Student: The target is the ribosomal silencing factor RsfS from Chloroflexota: MLEHINNTTNNSASDAARLTLDVASEKNATDIILMDMRSVCSFTDYFVVATAESRRQMQALVDDIDDTLRKLGTKPNHIEGTTEGGWILLDYVDFIVHVFSPEERDNYQIERYWRNAPVIFKIQ

The starting binder is an antibody Fv: VH: QVQLKESGPGLVAPSQSLSITCTVSGFSLTRYHINWVRQPPGKGLEWLGMISSRGDTSYNSALKSRLSISKDNSKSQVFLKMNSLHTDDTARYYCARLRIFALDYWGQGTTLTVSS VL: DIQMTQSPASLSASVGETVTITCRASGNIVRMLAWYQQKQGKSPQLLVYYSNRLMDGVPSRFSGSGSGTQYSLKINSLQPEDFGSYYCQHNSPQGFTFGGGTKLEIK

Predicted structure:
């Protein structure tokens, strides 16, 4: 976890996306990946994708990501979806976070659809 | 309140260039992506291109050589330029906001007629 | 590029009927599909995204479904305000593609 500091110097989309992976790992999410979207997508630079095993874990992870990034000056454009639907999306403009239930991760196959995007980092 | 509004020349001669302006309000162009879509009379929708919040562009491959999209964040304006107009370019032109991989808000559109 | 084939091109139905509009992709689009409604003389409006998720304010008589290459929009118990044109749209790495449209007319 990056040290908590009172400034806005953490403006890199890559740095914020990597911090998001750390938060997801600390909350025991699984199948966590960081995808570099810059060569395949013109509207965002990175996807962070993670699987949460329960509705409670999913909500806690989303809340912790939101809280952590807001403290560093990064707030989402939009948060979409519900724990009941098995998918929540946090849109930070320069990167997008997808939190899936296991069932919806398999159903959406987002990494297969974007398979030409390089995977920068993976945590099982 | 999210709004998008297109303004353009209305009538243009063939071989000339088109410039249409999309003026947005209720959101920042530094946080949202804007798409251009056209609709010829009595026909379907055709995606033209997009400019991202960061200014990156993407274009319909069939039209890419004739299209240019740019923006001015401080004026909340997005610009579509199209060169070498043909009568088949007669259409209603829309700008629309991208969110969640879909176009959630659309302008009213502006009609372009390409005629000699 | 992915091609989208939307059918039927036009459809006549009565108020109270149930209709289904289909959209077929030339390759697996993994539920990356949206549905739009366009009433005559108006701009398109987003109804459904991610294949089956309704936008806020869209009546529950609308439903989207499908996976892989085959997707559908179903409208139960048609109302007078439902007549107009419908478009599917796919978002791909190469850009956006619309289906050809379906004109839903009152019988």
């Amino acid at each position: 976890m990056l040290e908590h500091i009172n400034n806005t110097t953490n403006n890199s989309a890559s740095d914020a996306a990597r911090l998001t992976l750390d938060v997801a790992s600390e909350k025991n999410a699984t199948d966590i990946i960081l995808m570099d979207m810059r060569s395949v997508c013109s509207f965002t630079d990175y996807f962070v994708v993670a699987t949460a095993e329960s509705r409670r874990q999913m909500q806690a992870l989303v809340d912790d990501i939101d809280d952590t990034l807001r403290k560093l000056g990064t707030k989402p454009n939009h948060i979409e979806g519900t724990t009941e639907g098995g998918w929540i999306l946090l849109d930070y403009v320069d990167f997008i976070v997808h939190v899936f239930s296991p069932e919806e991760r398999d159903n959406y196959q987002i990494e297969r659809y974007w398979r030409n995007a390089p995977v920068i980092f993976k945590i099982q | 309140q999210v709004q998008l509004k297109e303004s353009g020349p209305g009538l243009v001669a063939p071989s000339q260039s088109l410039s249409i302006t999309c003026t947005v309000s209720g959101f920042s162009l530094t946080r949202y992506h804007i798409n251009w879509v056209r609709q010829p009379p009595g026909k379907g929708l055709e995606w033209l291109g997009m400019i991202s919040s960061r200014g990156d562009t993407s274009y319909n491959s069939a039209l890419k050589s004739r299209l240019s999209i740019s923006k001015d964040n401080s004026k909340s304006q997005v610009f579509l330029k199209m060169n070498s107009l043909h009568t088949d370019d007669t259409a209603r032109y829309y700008c629309a906001r991208l969110r969640i991989f879909a176009l959630d808000y659309w302008g009213q559109g502006t009609t372009l007629t390409v005629s000699s | 590029d992915i091609q989208m084939t939307q059918s039927p091109a036009s459809l006549s139905a009565s108020v109270g009927e149930t209709v289904t509009i289909t959209c077929r992709a030339s390759g697996n689009i993994v539920r990356m599909l949206a549905w739009y409604q366009q009433k005559q003389g108006k701009s398109p409006q987003l109804l459904v995204y991610y294949s089956n998720r309704l936008m806020d304010g869209v009546p529950s008589r609308f439903s989207g479904s499908g996976s892989g290459t085959q997707y559908s929009l179903k409208i139960n118990s048609l109302q007078p305000e439902d007549f107009g044109s419908y478009y599917c749209q796919h978002n791909s790495p190469q850009g956006f593609t619309f289906g050809g449209g379906t004109k839903l007319e009152i019988k």

Where do they meet?

Tutor: The site spans a loop bearing the target's S42, F43 and D45, nearby D94, strand residues including H78 and E80, and helical Y108 and Y113. All structures and outcomes here are computed predictions about the interface, not measurements. Numbering is sequential along each chain; binder residues are marked heavy or light, and the rest are the target's. Each step is compared with the template, the best design so far.

Student: What does light V30F do? The valine in CDR-L1 rests against Y108, Q109 and Y113.

Tutor: It is computed to be favorable and enters the template. The phenylalanine lies against Q109, R112 and Y113, perhaps fitting this surface better, though neighboring contacts shift too.

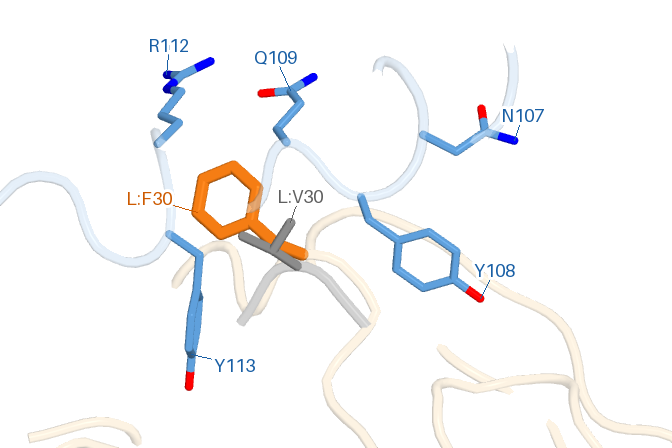
Light V30F near Y108, Q109, R112 and Y113, with the old side chain gray, the new one orange and target residues blue. Here and below, any dashes link polar atoms that lie close in one sampled model; the text goes by what most predictions agree on, which may be fewer bonds.

Student: And heavy S52R, in CDR-H2, where serine only grazes S42?

Tutor: The design ranks higher, so arginine is carried forward. It packs along S42, F43 and T44 and forms salt bridges with D45 and D94, while heavy R54 gives up D94. A long, positive side chain plausibly suits this acidic patch.

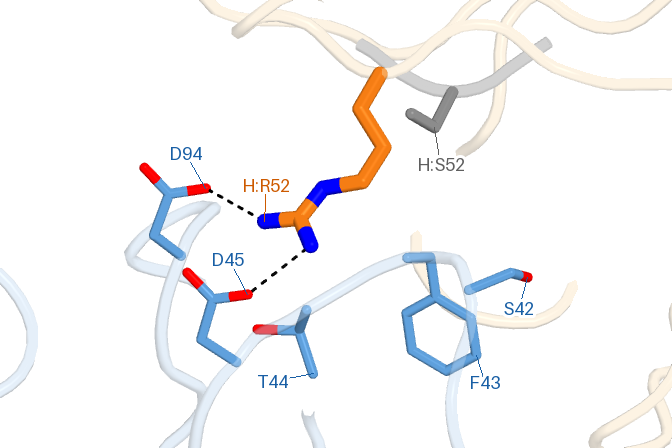
Heavy S52R beside F43, D45 and D94.

Student: Heavy L98 in CDR-H3 leans on F43. What about L98Y?

Tutor: The ranking holds level, and leucine stays. Tyrosine meets the same F43, so the ring apparently adds little.

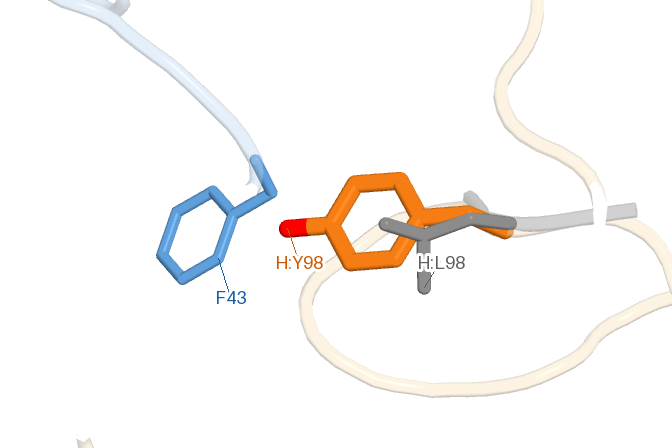
Heavy L98Y beside F43.

Student: Heavy F101, in that loop, also touches F43. How does F101Y fare?

Tutor: It is computed to be neutral and is not kept. The ring still contacts F43, and the hydroxyl gains no steady partner.

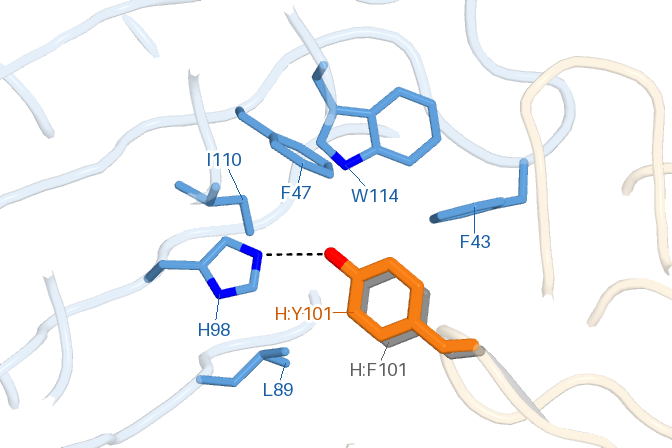
Heavy F101Y near F43, F47 and the target's H98.

Student: What if heavy R52K replaces the arginine bridging D45 and D94?

Tutor: That ranks lower. Lysine touches only S42, and heavy R54 regaining D94 does not compensate. Charge alone seems insufficient; arginine's reach and broad guanidinium group probably matter.

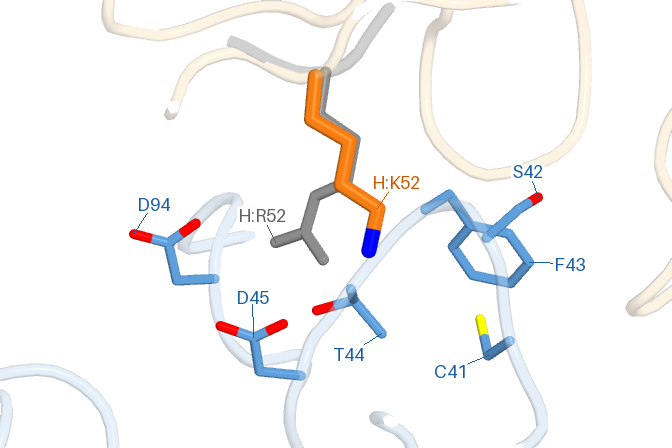
Heavy R52K near S42, D45 and D94.

Student: Take heavy S53Y/light N91D. The serine is barely within reach of V93 and D94, and the asparagine's backbone, in CDR-L3, hydrogen-bonds to Y113.

Tutor: The pair is computed to be unfavorable. Tyrosine packs against V93 and D94, hydrogen-bonding to the latter, while aspartate trades the Y113 bond for one to S42 and touches F43. Heavy R52 loses F43. Placing a charge beside that greasy ring may be costly, but neither mutation can be singled out.

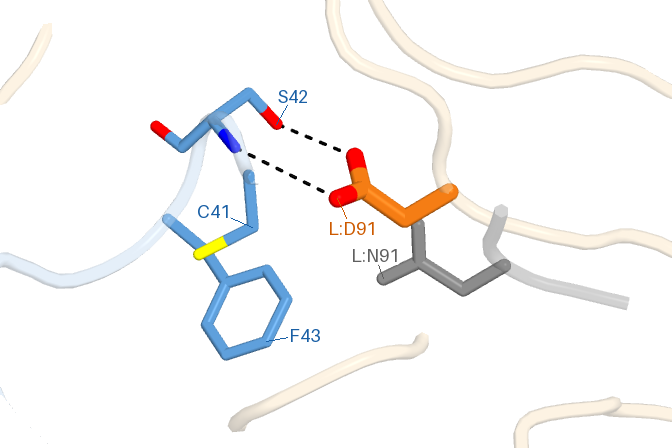
Light N91D beside S42 and F43.

Student: What about heavy R99S/F101Y? That CDR-H3 arginine lies on H78 and pairs with E80, and the phenylalanine contacts F43.

Tutor: Together they rank lower. Tyrosine adds F47 and a hydrogen bond to the target's H98. Serine hydrogen-bonds to H78, but the E80 salt bridge goes, as does heavy Y32's hold on H78. Since heavy F101Y alone is neutral, the serine is the likelier cause.

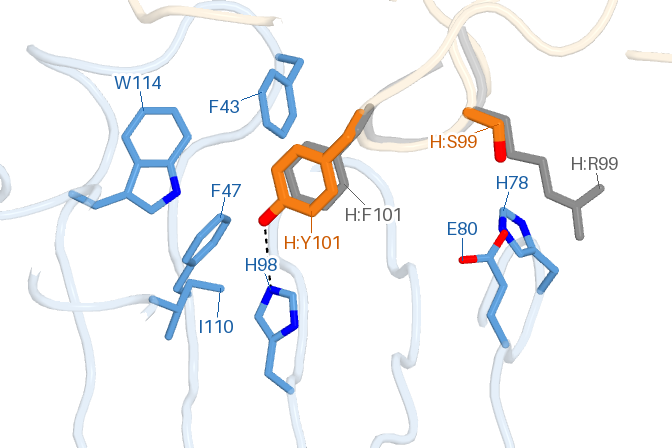
Heavy R99S/F101Y near F43, F47, H78 and E80.

Student: And heavy R99F, at the same spot by H78 and E80?

Tutor: The ranking is essentially unchanged, and arginine remains. The ring covers both residues, and heavy Y32 keeps H78. Broad packing can apparently stand in for the salt bridge.

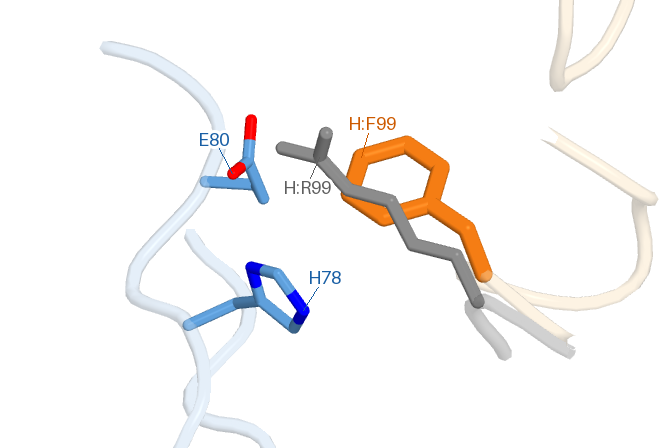
Heavy R99F beside H78 and E80.

Student: Light F30 now sits against Q109 and Y113. What does F30N do?

Tutor: It comes out about even, so phenylalanine stays. Asparagine retains only Y113, suggesting that a ring is not essential. The contacts do not explain why asparagine matches phenylalanine when valine does not.

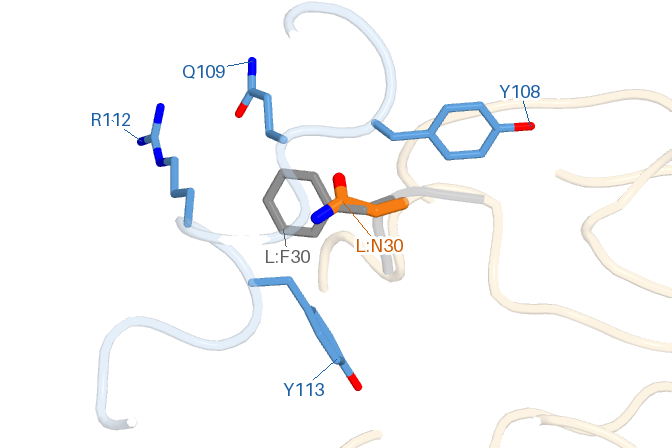
Light F30N near Q109 and Y113.

Student: How about heavy I100V/light M32L? The CDR-H3 isoleucine touches L89 and D91, and the CDR-L1 methionine touches Y113.

Tutor: This is computed to be favorable, and both join the template. Their partners are unchanged, and light N91 even loses its backbone bond to Y113. Compact side chains might fit more easily, but the contacts do not account for the gain or show which mutation supplies it.

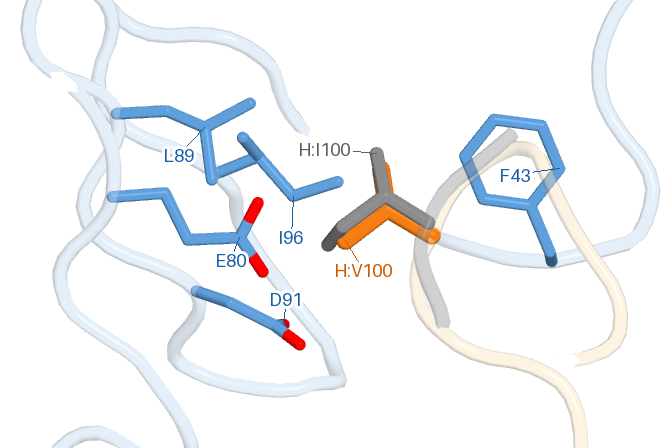
Heavy I100V near L89 and D91.

Student: In heavy S53Q/S58H, the first serine skims V93 and D94, and the second skims S42. What happens?

Tutor: The design ranks about the same, and the serines remain. Glutamine hydrogen-bonds to D94 and histidine to the backbone of S42. Such bonds may merely replace bonds to water.

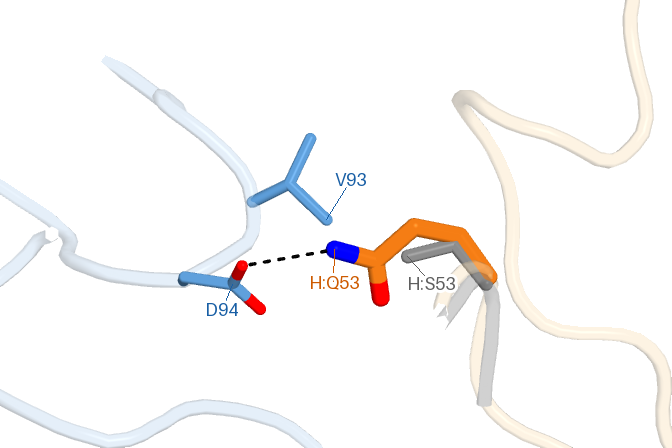
Heavy S53Q beside V93 and D94.

Student: And heavy R52L/R99Q? These arginines pair with D45 and D94, and with E80, respectively.

Tutor: That ranks far lower. Leucine keeps only F43, while glutamine touches H78 and hydrogen-bonds to D91. Both arginines' salt bridges vanish, and heavy Y32 lets go of H78. These losses probably explain the drop, though each mutation's share is unknown.

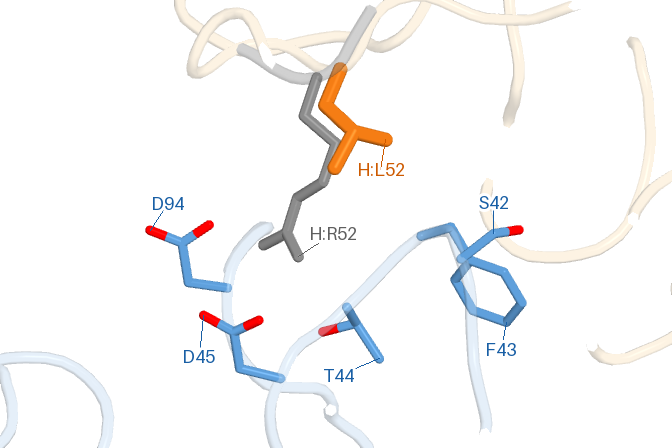
Heavy R52L near F43, D45 and D94.

Student: What does heavy R99L do by itself to the contacts with H78 and E80?

Tutor: It is computed to be unfavorable. Leucine reaches H78 but not E80, and heavy Y32 again loses H78. Arginine and phenylalanine preserve both interactions, which may be what this position requires.

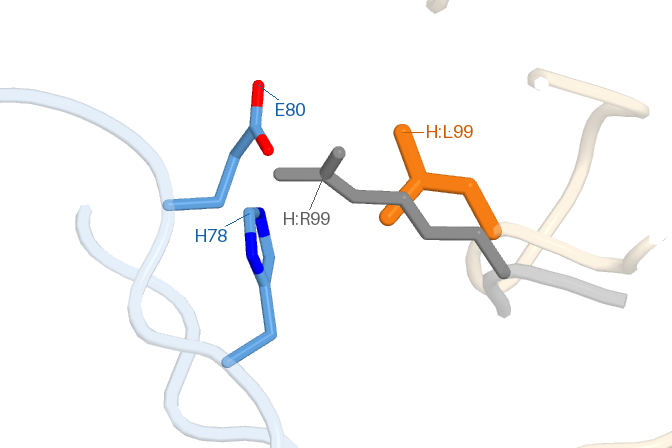
Heavy R99L near H78 and E80.

Student: Consider heavy H33L/M50S. The CDR-H1 histidine packs against F43 and hydrogen-bonds to its backbone; the CDR-H2 methionine touches S42 and F43.

Tutor: The result ranks lower. Leucine retains the packing but cannot make that bond, and serine has no lasting target contact. Either change, or both, could loosen the predicted grip on F43.

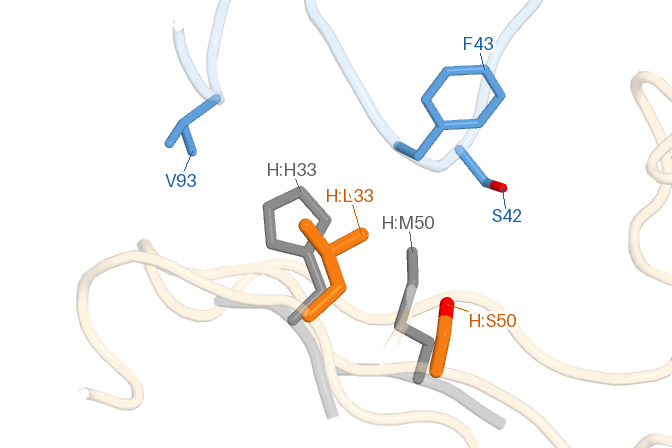
Heavy H33L/M50S beside S42 and F43.

Student: Light Q94 in CDR-L3 has no consistent target partner. What about Q94T?

Tutor: It is computed to be neutral and is left out. Threonine has no partner either, which likely explains it.

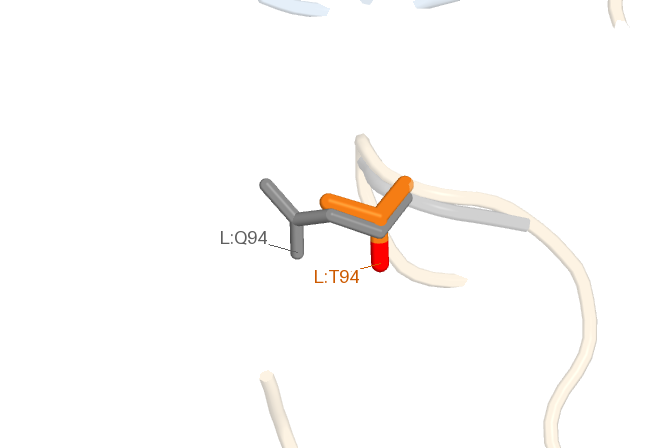
Light Q94T, with no target residue close enough to draw.

Student: And light N28Y, where the CDR-L1 asparagine just brushes Y113?

Tutor: The ranking hardly moves, so asparagine stays. Tyrosine only grazes R112 and Y113, probably too lightly to matter.

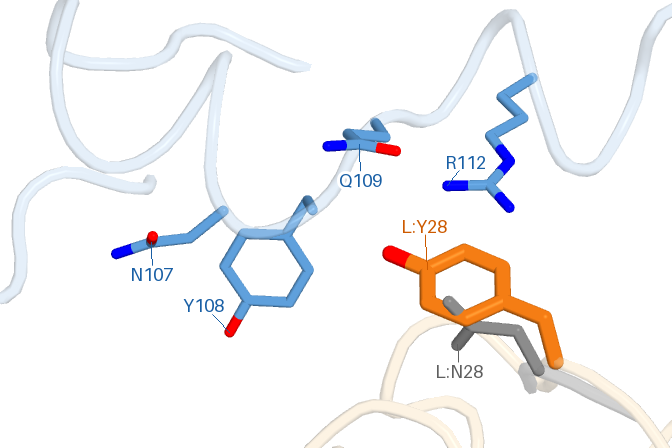
Light N28Y near Y108, Q109 and R112.

Student: What about heavy R52Q, replacing the arginine that spans F43, T44, D45 and D94?

Tutor: It is computed to be strongly unfavorable. Glutamine makes only a hydrogen bond to the backbone of S42, and heavy R54 picking up D94 is no rescue. This single mutation suggests that a long polar side chain cannot replace arginine's charge and packing.

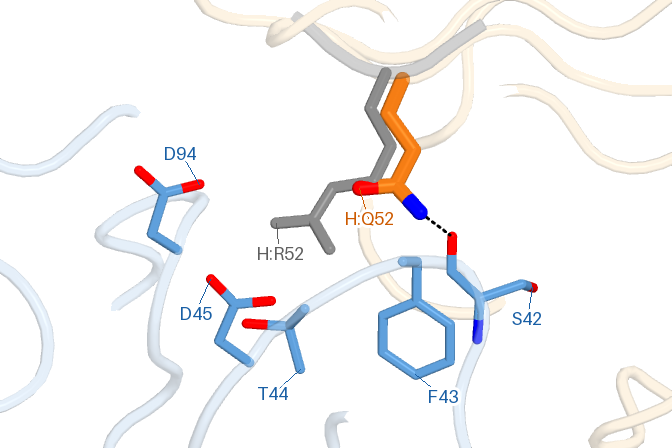
Heavy R52Q near S42, D45 and D94.

Student: Which design is best overall?

Tutor: The one with heavy S52R/I100V and light V30F/M32L, which ranks far higher than the start and has a confidently predicted interface: VH: QVQLKESGPGLVAPSQSLSITCTVSGFSLTRYHINWVRQPPGKGLEWLGMIRSRGDTSYNSALKSRLSISKDNSKSQVFLKMNSLHTDDTARYYCARLRVFALDYWGQGTTLTVSS VL: DIQMTQSPASLSASVGETVTITCRASGNIFRLLAWYQQKQGKSPQLLVYYSNRLMDGVPSRFSGSGSGTQYSLKINSLQPEDFGSYYCQHNSPQGFTFGGGTKLEIK

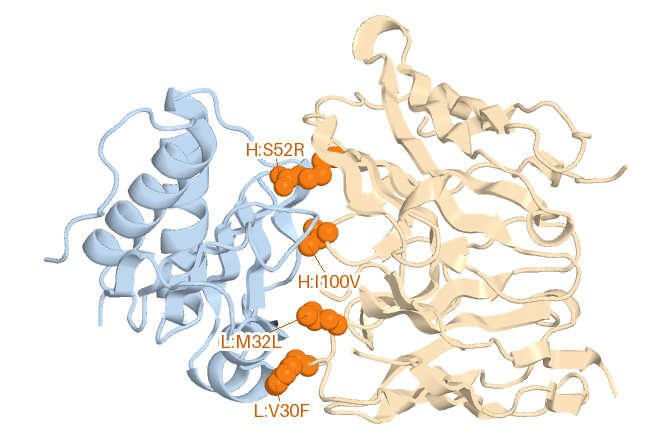
The final complex, with the target pale blue, the binder pale orange and side chains that differ from the start as orange spheres.

Student: So what does this target want from a binder?

Tutor: The predictions most clearly favor arginine at heavy 52, lying along F43 and T44 and bridging D45 and D94. Around F43 they favor keeping heavy H33 and M50, with leucine or tyrosine at heavy 98 and an aromatic ring at heavy 101. Heavy 99 does best with arginine or phenylalanine, engaging H78 and E80 while heavy Y32 holds H78. Heavy V100 against L89 and light L32 against Y113 are favored as a pair, and light 30 accepts phenylalanine or asparagine beside Y113.

They argue against lysine or glutamine at heavy 52, leucine and probably serine at heavy 99, and the combinations heavy R52L/R99Q, heavy H33L/M50S and heavy S53Y/light N91D. Extra bulk or hydrogen bonds at the margins bring no predicted gain.